# Antibody variants against an AraC-type arabinose-binding/dimerisation domain-containing protein from Actinomycetes

Target sequence: MKKTIPLDEGTDLVAKKMVGTGGTPFPRHSASHESVLVMVDGSCTITFPHVVRELQTGDTFIVPAHEVHQVVGTPDFAAVHVMPKNIRFAFTA

Starting antibody Fv, numbered sequentially along each chain: VH: EVQLVESGGGLVQPGRSLRLSCTASGFTFSDYYMDWVRQAPGKGLEWVAEIMHEDMDYHTEYAESVKGRFTISRDDSKSIVYLQMNSLRTEDTALYYCTRENVVESDGKHYQYMDVWGKGTTVTVSS VL: DIQMTQSPSSVSASVGDRVTITCRASQSISSFLNWYQQKPGKAPKLLIYKASSLHSGVPSRFSGSGSGTDFTLTISSLQPEDFASYFCQQEYSLPLTFGGGTKVEME

In silico complex, binder last:
Amino acid sequence: MKKTIPLDEGTDLVAKKMVGTGGTPFPRHSASHESVLVMVDGSCTITFPHVVRELQTGDTFIVPAHEVHQVVGTPDFAAVHVMPKNIRFAFTA
Amino acid sequence: EVQLVESGGGLVQPGRSLRLSCTASGFTFSDYYMDWVRQAPGKGLEWVAEIMHEDMDYHTEYAESVKGRFTISRDDSKSIVYLQMNSLRTEDTALYYCTRENVVESDGKHYQYMDVWGKGTTVTVSS
Amino acid sequence: DIQMTQSPSSVSASVGDRVTITCRASQSISSFLNWYQQKPGKAPKLLIYKASSLHSGVPSRFSGSGSGTDFTLTISSLQPEDFASYFCQQEYSLPLTFGGGTKVEME
């Protein structure tokens, strides 16, 4: 299972909660702007074209702009994802 | 054979509403982002709105000049994208194009471009 | 918002001429730039994406170059069908924005 839950929105920023269970992958994608991922429970991997990052509860990670990536729980995670309101996502179908 | 056909343009008074439709054929409509781009008479191109596909929860974005007045929507079962235009102003007078936006992955990045355009439908807002 | 400035706004040229059109972004857009051609009374047509990649069916006399803020579209030997307006467009971030256009017209 994967979910993205709205949390809060300001003038410039949006915060969402990501929840993944059972190793269900989030979509492989990229975004126009940097964002912040804060791990609040469990663990996950973020796979980039040339590197894999492992994140644990309490980790903070800056997701780079324009780099294709995929988040997968190992096997379960929850995170707060903070991004600019004008962020644009892209992925291939 | 890939084709986009807009309809619904016309002459309307300021403050009124109009709904544009764009019928797609010759491709798997549900796989693509769709945009509206407009061109005022004798002017350049202005992006108006974008709607993503189902995998992105049909996320929408708008140019600031139309935000709160225009609504983009789509019906994947009919292969149609719509632009609902409320509170029309004279500045909205333009030829409105429906566009298909393609996304390709290259060098660990995504690149997006409007590879199919319709012929456009004319909206004239005048008293 | 990212402003796209094209120059020149128009150019008079003859068949066989080399034509160069420039596009400048108000901030770095890496290679997230597209070029479109619009003939009078017609919809725009994609020429180039990713600053330098030719779209399918586009003649090799068209080429694009640049990265960051400065981009160039070149027509190596102008043909009669190339008299048109040309627009750059950034897709780095929203809102998507176009340059003001460059009209290539017969001298």
């Amino acid at each position: 299972m994967k979910k993205t839950i709205p949390l809060d929105e300001g003038t410039d920023l949006v915060a969402k909660k990501m929840v993944g269970t059972g190793g269900t992958p989030f979509p492989r994608h990229s975004a126009s702007h940097e964002s912040v991922l804060v791990m609040v429970d469990g663990s996950c991997t973020i796979t980039f074209p040339h590197v894999v990052r492992e994140l644990q509860t309490g980790d903070t990670f800056i997701v780079p702009a324009h780099e294709v990536h995929q988040v997968v729980g190992t096997p379960d995670f929850a995170a707060v994802h903070v991004m600019p309101k004008n962020i644009r996502f892209a992925f291939t179908a | 054979e890939v084709q986009l056909v807009e309809s619904g343009g016309g002459l309307v008074q300021p403050g009124r509403s109009l709904r544009l439709s764009c019928t797609a054929s010759g491709f798997t409509f549900s796989d693509y982002y769709m945009d509206w781009v407009r061109q005022a008479p004798g002017k350049g191109l202005e992006w108006v709105a974008e709607i993503m596909h189902e995998d992105m929860d049909y996320h929408t974005e708008y140019a600031e000049s139309v935000k709160g007045r225009f609504t983009i929507s789509r019906d994947d079962s009919k292969s149609i994208v719509y632009l609902q235009m409320n509170s029309l102003r004279t500045e909205d007078t333009a030829l409105y194009y429906c566009t298909r936006e393609n996304v390709v992955e290259s060098d660990g990045k995504h690149y997006q471009y409007m590879d199919v355009w319709g012929k456009g439908t004319t909206v004239t807002v005048s008293s | 918002d990212i402003q796209m400035t094209q120059s020149p706004s128009s150019v008079s040229a003859s068949v066989g001429d080399r034509v160069t059109i420039t596009c400048r972004a108000s901030q770095s857009i890496s290679s997230f730039l597209n070029w479109y051609q619009q003939k009078p009374g017609k919809a725009p047509k994609l020429l180039i994406y990713k600053a330098s990649s030719l779209h399918s069916g586009v003649p090799s006399r068209f080429s694009g170059s640049g990265s960051g803020t400065d981009f160039t579209l070149t027509i190596s030997s102008l043909q009669p069908e190339d008299f048109a307006s040309y627009f750059c467009q950034q897709e780095y971030s929203l809102p998507l924005t176009f340059g003001g256009g460059t009209k290539v017209e017969m001298e």

Every structure and outcome here is a prediction, and none rests on a binding measurement.

## VH near the target's C-terminal loop

Q: Suppose VH V103->Y were present. Would the antibody become a poorer binder of the target?

A: Yes, it is predicted to be poorer, so the starting design remains the running best. Valine only grazes target A90, F91 and T92. Tyrosine may be too bulky here, but the variant cannot be placed reliably on the target, so the cause is uncertain.

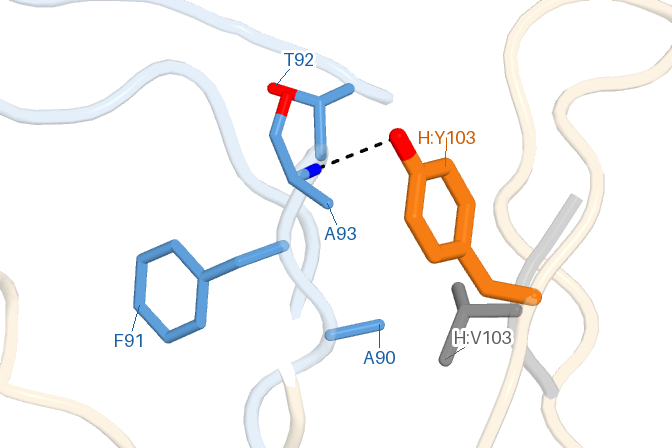
VH V103->Y beside target A90, F91, T92 and A93, with the old side chain gray, the new one orange and target residues blue. The close-ups each come from a single predicted structure, whose polar contacts are dashed; the text follows the consensus of the predictions, so the two can differ.

Q: Does VH E50->Q weaken or strengthen binding to the target?

A: Neither; predicted binding is steady, and E50 stays. Its salt bridge to target R88 dwindles to a faint contact with glutamine. Elsewhere, VH Y33 gains packing on target F91, and VH K109 loses its salt bridge to target E67. The charge at position 50 may be dispensable because VH E101 and VL E91 also pair with the arginine.

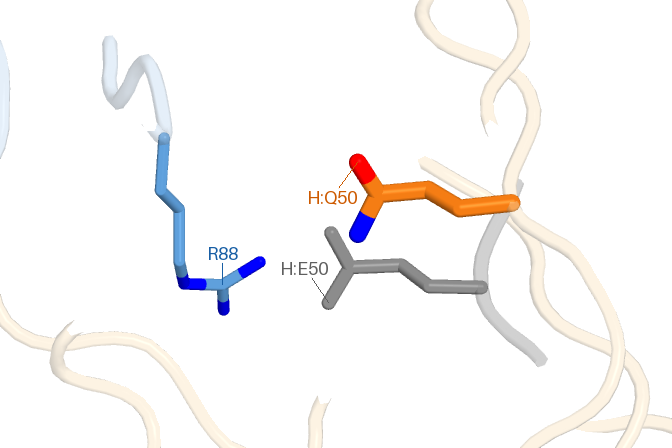
VH E50->Q beside target R88.

## Around target H66 and V68

Q: Could you say whether VL Y92->A is a favourable change for binding the target?

A: It is predicted to be unfavourable and is dropped. Tyrosine rests against target H66, a contact that alanine is probably too short to supply. This is an inference, as the variant yields no dependable bound structure.

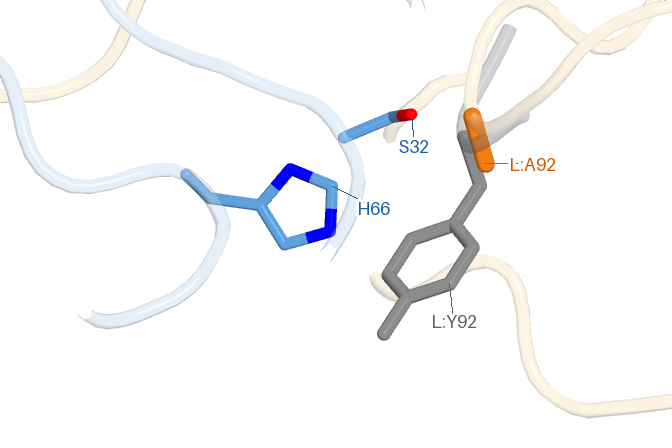
VL Y92->A near target S32 and H66.

Q: Is the interaction with the target likely to be reinforced by VH G108->V?

A: No, it is expected to be badly undermined, so G108 stays. Glycine makes a backbone-to-backbone hydrogen bond with target V68. The valine variant's position on the target is unclear, but a branched side chain could block this close approach or strain the loop.

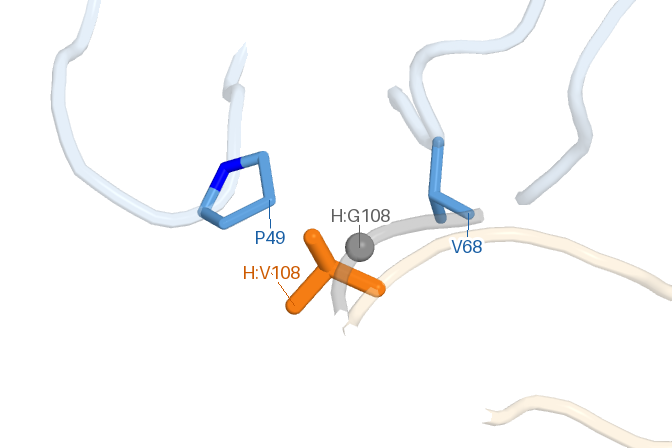
VH G108->V near target P49 and V68.

## Target R88 to F91, and the H66 loop

Q: Is it true, as my colleague thinks, that the VH Y33->N variant binds more poorly than the running best?

A: No, it is predicted to bind more strongly and becomes the running best. Tyrosine hydrogen-bonds to the backbone of target F89, whereas asparagine makes no lasting contact. VL Y92 meanwhile gains a backbone hydrogen bond to target H66. Removing the ring may let the antibody settle differently, since the local contacts do not explain the gain.

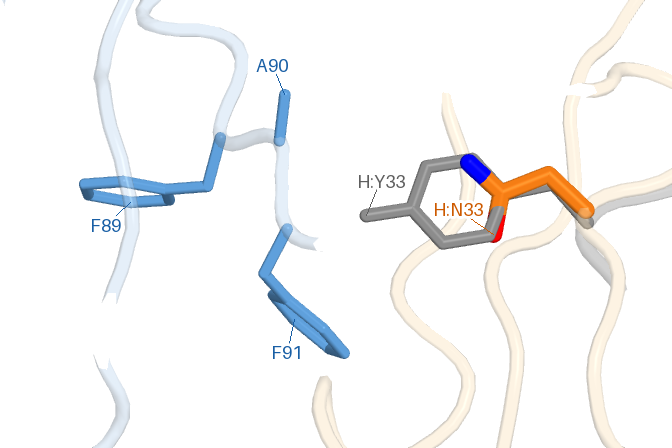
VH Y33->N beside target F89, A90 and F91.

Q: How would you summarise the binding consequence of VH E101->R + VH K109->Q?

A: Predicted binding is reduced, and neither change is kept. Arginine puts a positive charge near target R88 where glutamate forms a salt bridge, and VH E50 loses its bridge too. Glutamine trades lysine's salt bridge with target E67 for packing on target H66. Charge repulsion is a plausible cause, but the two changes' effects cannot be separated.

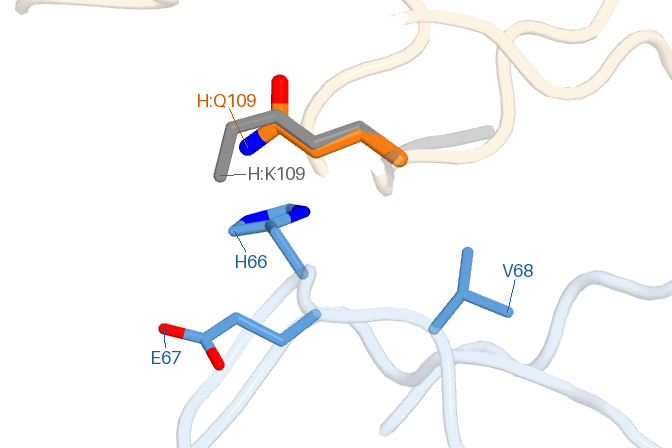
VH K109->Q beside target H66, E67 and V68.

Q: Suppose VL F32->S were present. Would the antibody become a poorer binder?

A: Yes, a poorer one by prediction, so F32 stays. Phenylalanine lies against target H66, while serine finds no stable partner. The salt bridge from VH K109 to target E67 and the hydrogen bond from VL Y92 to target H66 also disappear, suggesting that the ring steadies this patch.

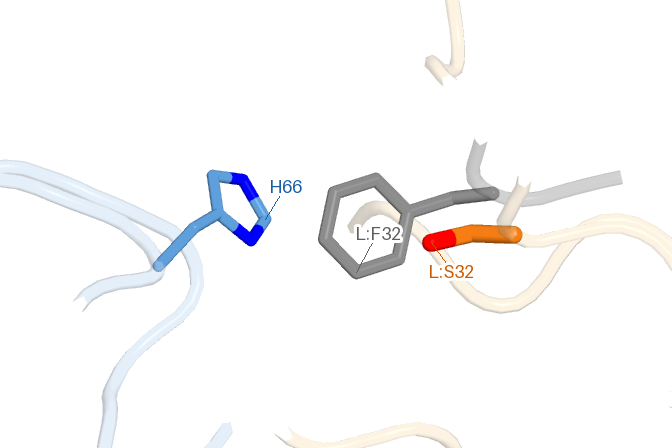
VL F32->S beside target H66.

## The site between target H29, V68 and F91

Q: Does VH H110->F weaken or strengthen binding to the target?

A: It strengthens predicted binding and joins N33 in the running best. Histidine nestles among target H29, V68, A90 and F91, hydrogen-bonding to target S30 and the A90 backbone. Phenylalanine gives up both bonds, keeps the packing and also reaches target T92. Although VH H53, D55 and M56 each lose a contact, a nonpolar ring seems to suit this site better.

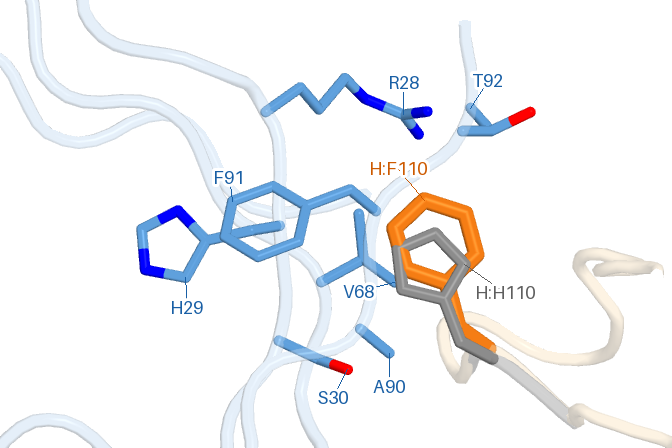
VH H110->F among target H29, S30, V68, A90, F91 and T92.

Q: Could you say whether VH F110->N is a favourable change for binding?

A: It is predicted to be highly unfavourable, so F110 stays. Asparagine restores the hydrogen bonds to target S30 and the A90 backbone, but of the ring's packing partners it retains only A90. Together with the histidine result, this suggests that filling the site matters more than making those bonds.

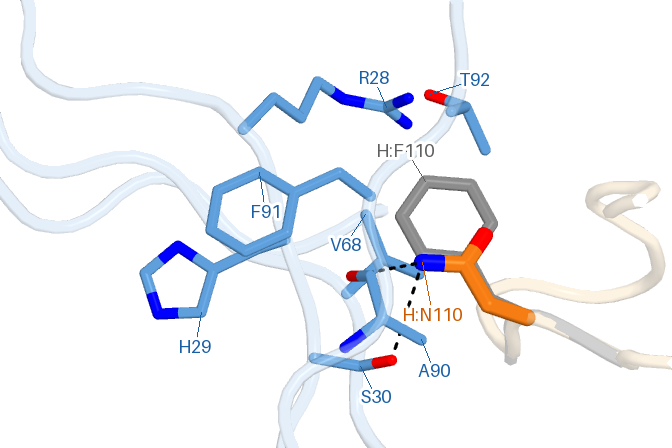
VH F110->N among target H29, S30, V68, A90, F91 and T92.

## Around target R88 and F89

Q: Is the interaction with the target likely to be reinforced by VH E50->W?

A: Yes, it is expected to be reinforced, and W50 enters the running best. Tryptophan replaces the salt bridge to target R88 with packing against both R88 and F89. VH H53 and D55 regain target F91, and VH M56 reaches target H29. Broader packing appears to outweigh the lost charge, consistent with the neutral glutamine result.

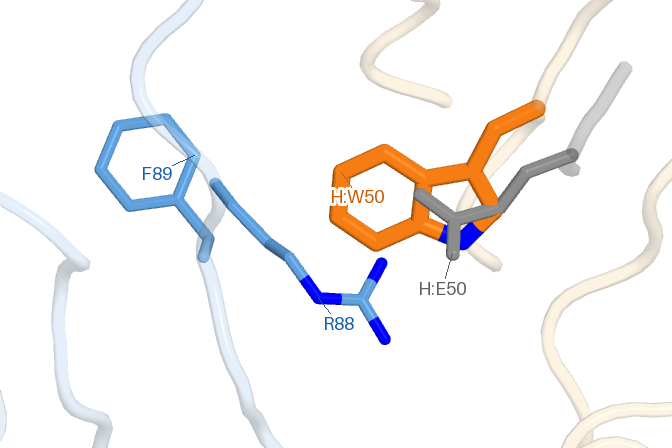
VH E50->W beside target R88 and F89.

Q: My colleague thinks the VL L94->A variant binds more poorly than the running best. Is that true?

A: Yes, the prediction agrees with your colleague, and L94 stays. Leucine leans on target N86 and R88, which alanine scarcely reaches. VH W50 also loses target F89, and VH Q112 loses its packing on target R88, so leucine may support its neighbours in this arrangement.

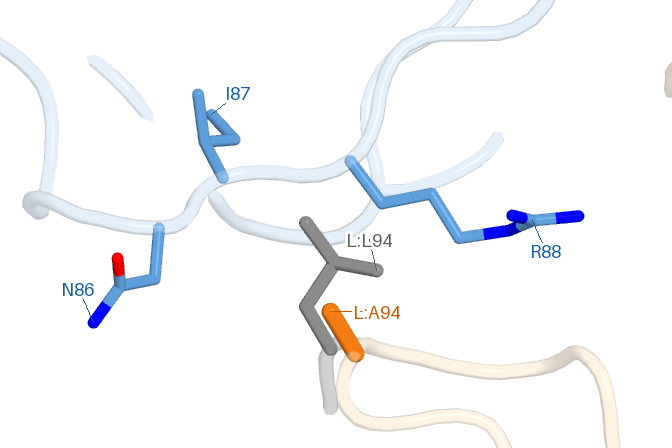
VL L94->A beside target N86, I87 and R88.

Q: In summary, what does VH M52->Q do to binding?

A: It greatly reduces predicted binding and is dropped. Methionine presses against target F89, whereas glutamine hydrogen-bonds to that residue's backbone. VH W50 loses target F89 as well, and VH M56 loses target P27 and H29. A polar amide seems a poor substitute within this largely hydrophobic cluster.

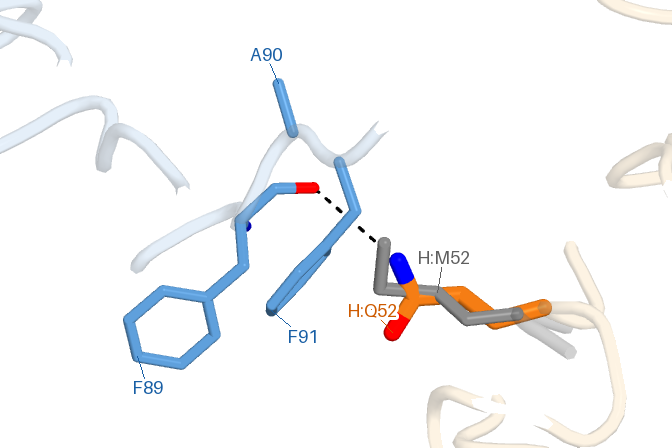
VH M52->Q beside target F89, A90 and F91.

## VL and VH across target H66, R88 and F91

Q: Suppose VL F32->N were present. Would the antibody become a poorer binder?

A: Yes, it is predicted to be far poorer, so F32 stays. Like serine, asparagine fails to replace the ring's contact with target H66, and VL Y92 again loses its hydrogen bond there. Both variants point to a need for the ring, though the contacts do not clearly explain why this loss is larger.

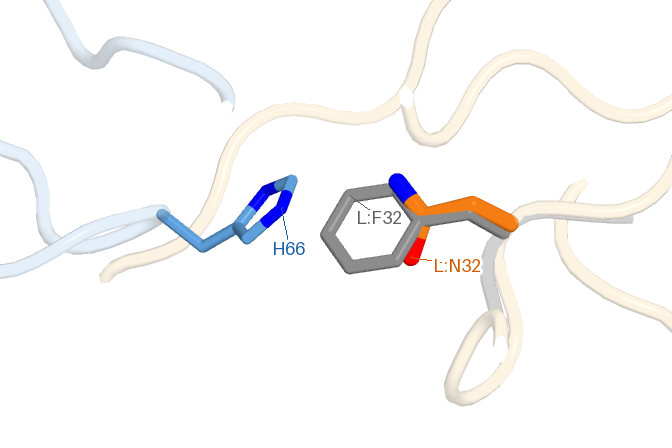
VL F32->N beside target H66.

Q: Does VH W50->E + VL L94->A weaken or strengthen binding?

A: It strengthens predicted binding, and both changes enter the running best. Glutamate exchanges tryptophan's packing for the salt bridge to target R88. Alanine lacks leucine's contact with target N86 but now sits against R88. VH N33 gains a hydrogen bond to the backbone of target F91, and VH M52 gains packing on that residue.

Alanine therefore hurts alongside VH W50, yet with VH E50 it outperforms both leucine combinations. The two positions appear coupled, perhaps because they share the same arginine.

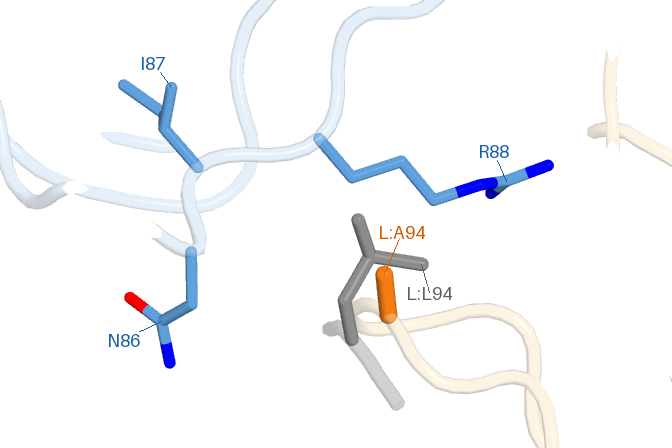
VL L94->A, one of the paired changes, beside target N86, I87 and R88.

Q: Could you say whether VH N33->D + VL Y92->F is favourable for binding?

A: It is predicted to be highly unfavourable, and neither change is kept. Aspartate loses asparagine's hydrogen bond to the target F91 backbone, and VH M52 slips off that residue. Phenylalanine preserves tyrosine's packing and backbone hydrogen bond with target H66. The contacts cast suspicion on aspartate, but no variant isolates either change.

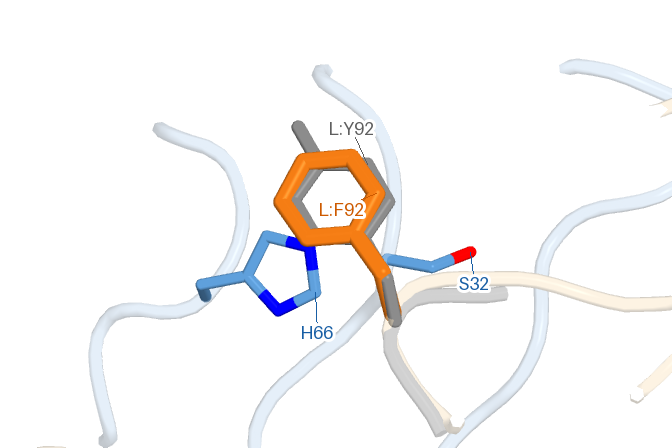
VL Y92->F near target S32 and H66.

## The whole interface

The overall best design carries VH Y33->N + VH H110->F + VL L94->A and is predicted to bind far better than the start.

Its sequence: VH: EVQLVESGGGLVQPGRSLRLSCTASGFTFSDYNMDWVRQAPGKGLEWVAEIMHEDMDYHTEYAESVKGRFTISRDDSKSIVYLQMNSLRTEDTALYYCTRENVVESDGKFYQYMDVWGKGTTVTVSS VL: DIQMTQSPSSVSASVGDRVTITCRASQSISSFLNWYQQKPGKAPKLLIYKASSLHSGVPSRFSGSGSGTDFTLTISSLQPEDFASYFCQQEYSAPLTFGGGTKVEME

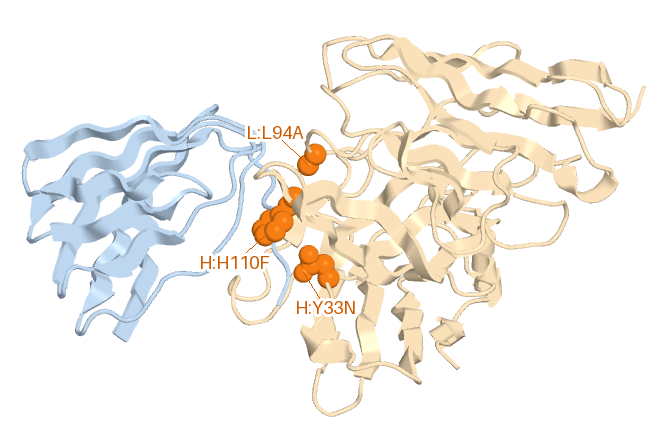
The final complex, with the target pale blue, the antibody pale orange and the side chains that differ from the start as orange spheres.

The predictions favour a binder that grips the target's loop from R88 to T92. They prefer a nonpolar aromatic ring at VH 110, methionine over glutamine at VH 52, and asparagine over tyrosine at VH 33. Target R88 is best served by glutamates at VH 50, VH 101 and VL 91, with VL A94 and L96 alongside. VH 50 and VL 94 are best chosen together, since tryptophan does better with leucine and glutamate with alanine.

At target H66 to V68, the predictions favour aromatic rings at VL 32 and VL 92 and glycine at VH 108. They disfavour shrinking those rings, or placing asparagine at VH 110, valine at VH 108 or tyrosine at VH 103. Positive charge beside target R88 and aspartate at VH 33 also look worth avoiding, though that evidence comes only from paired changes.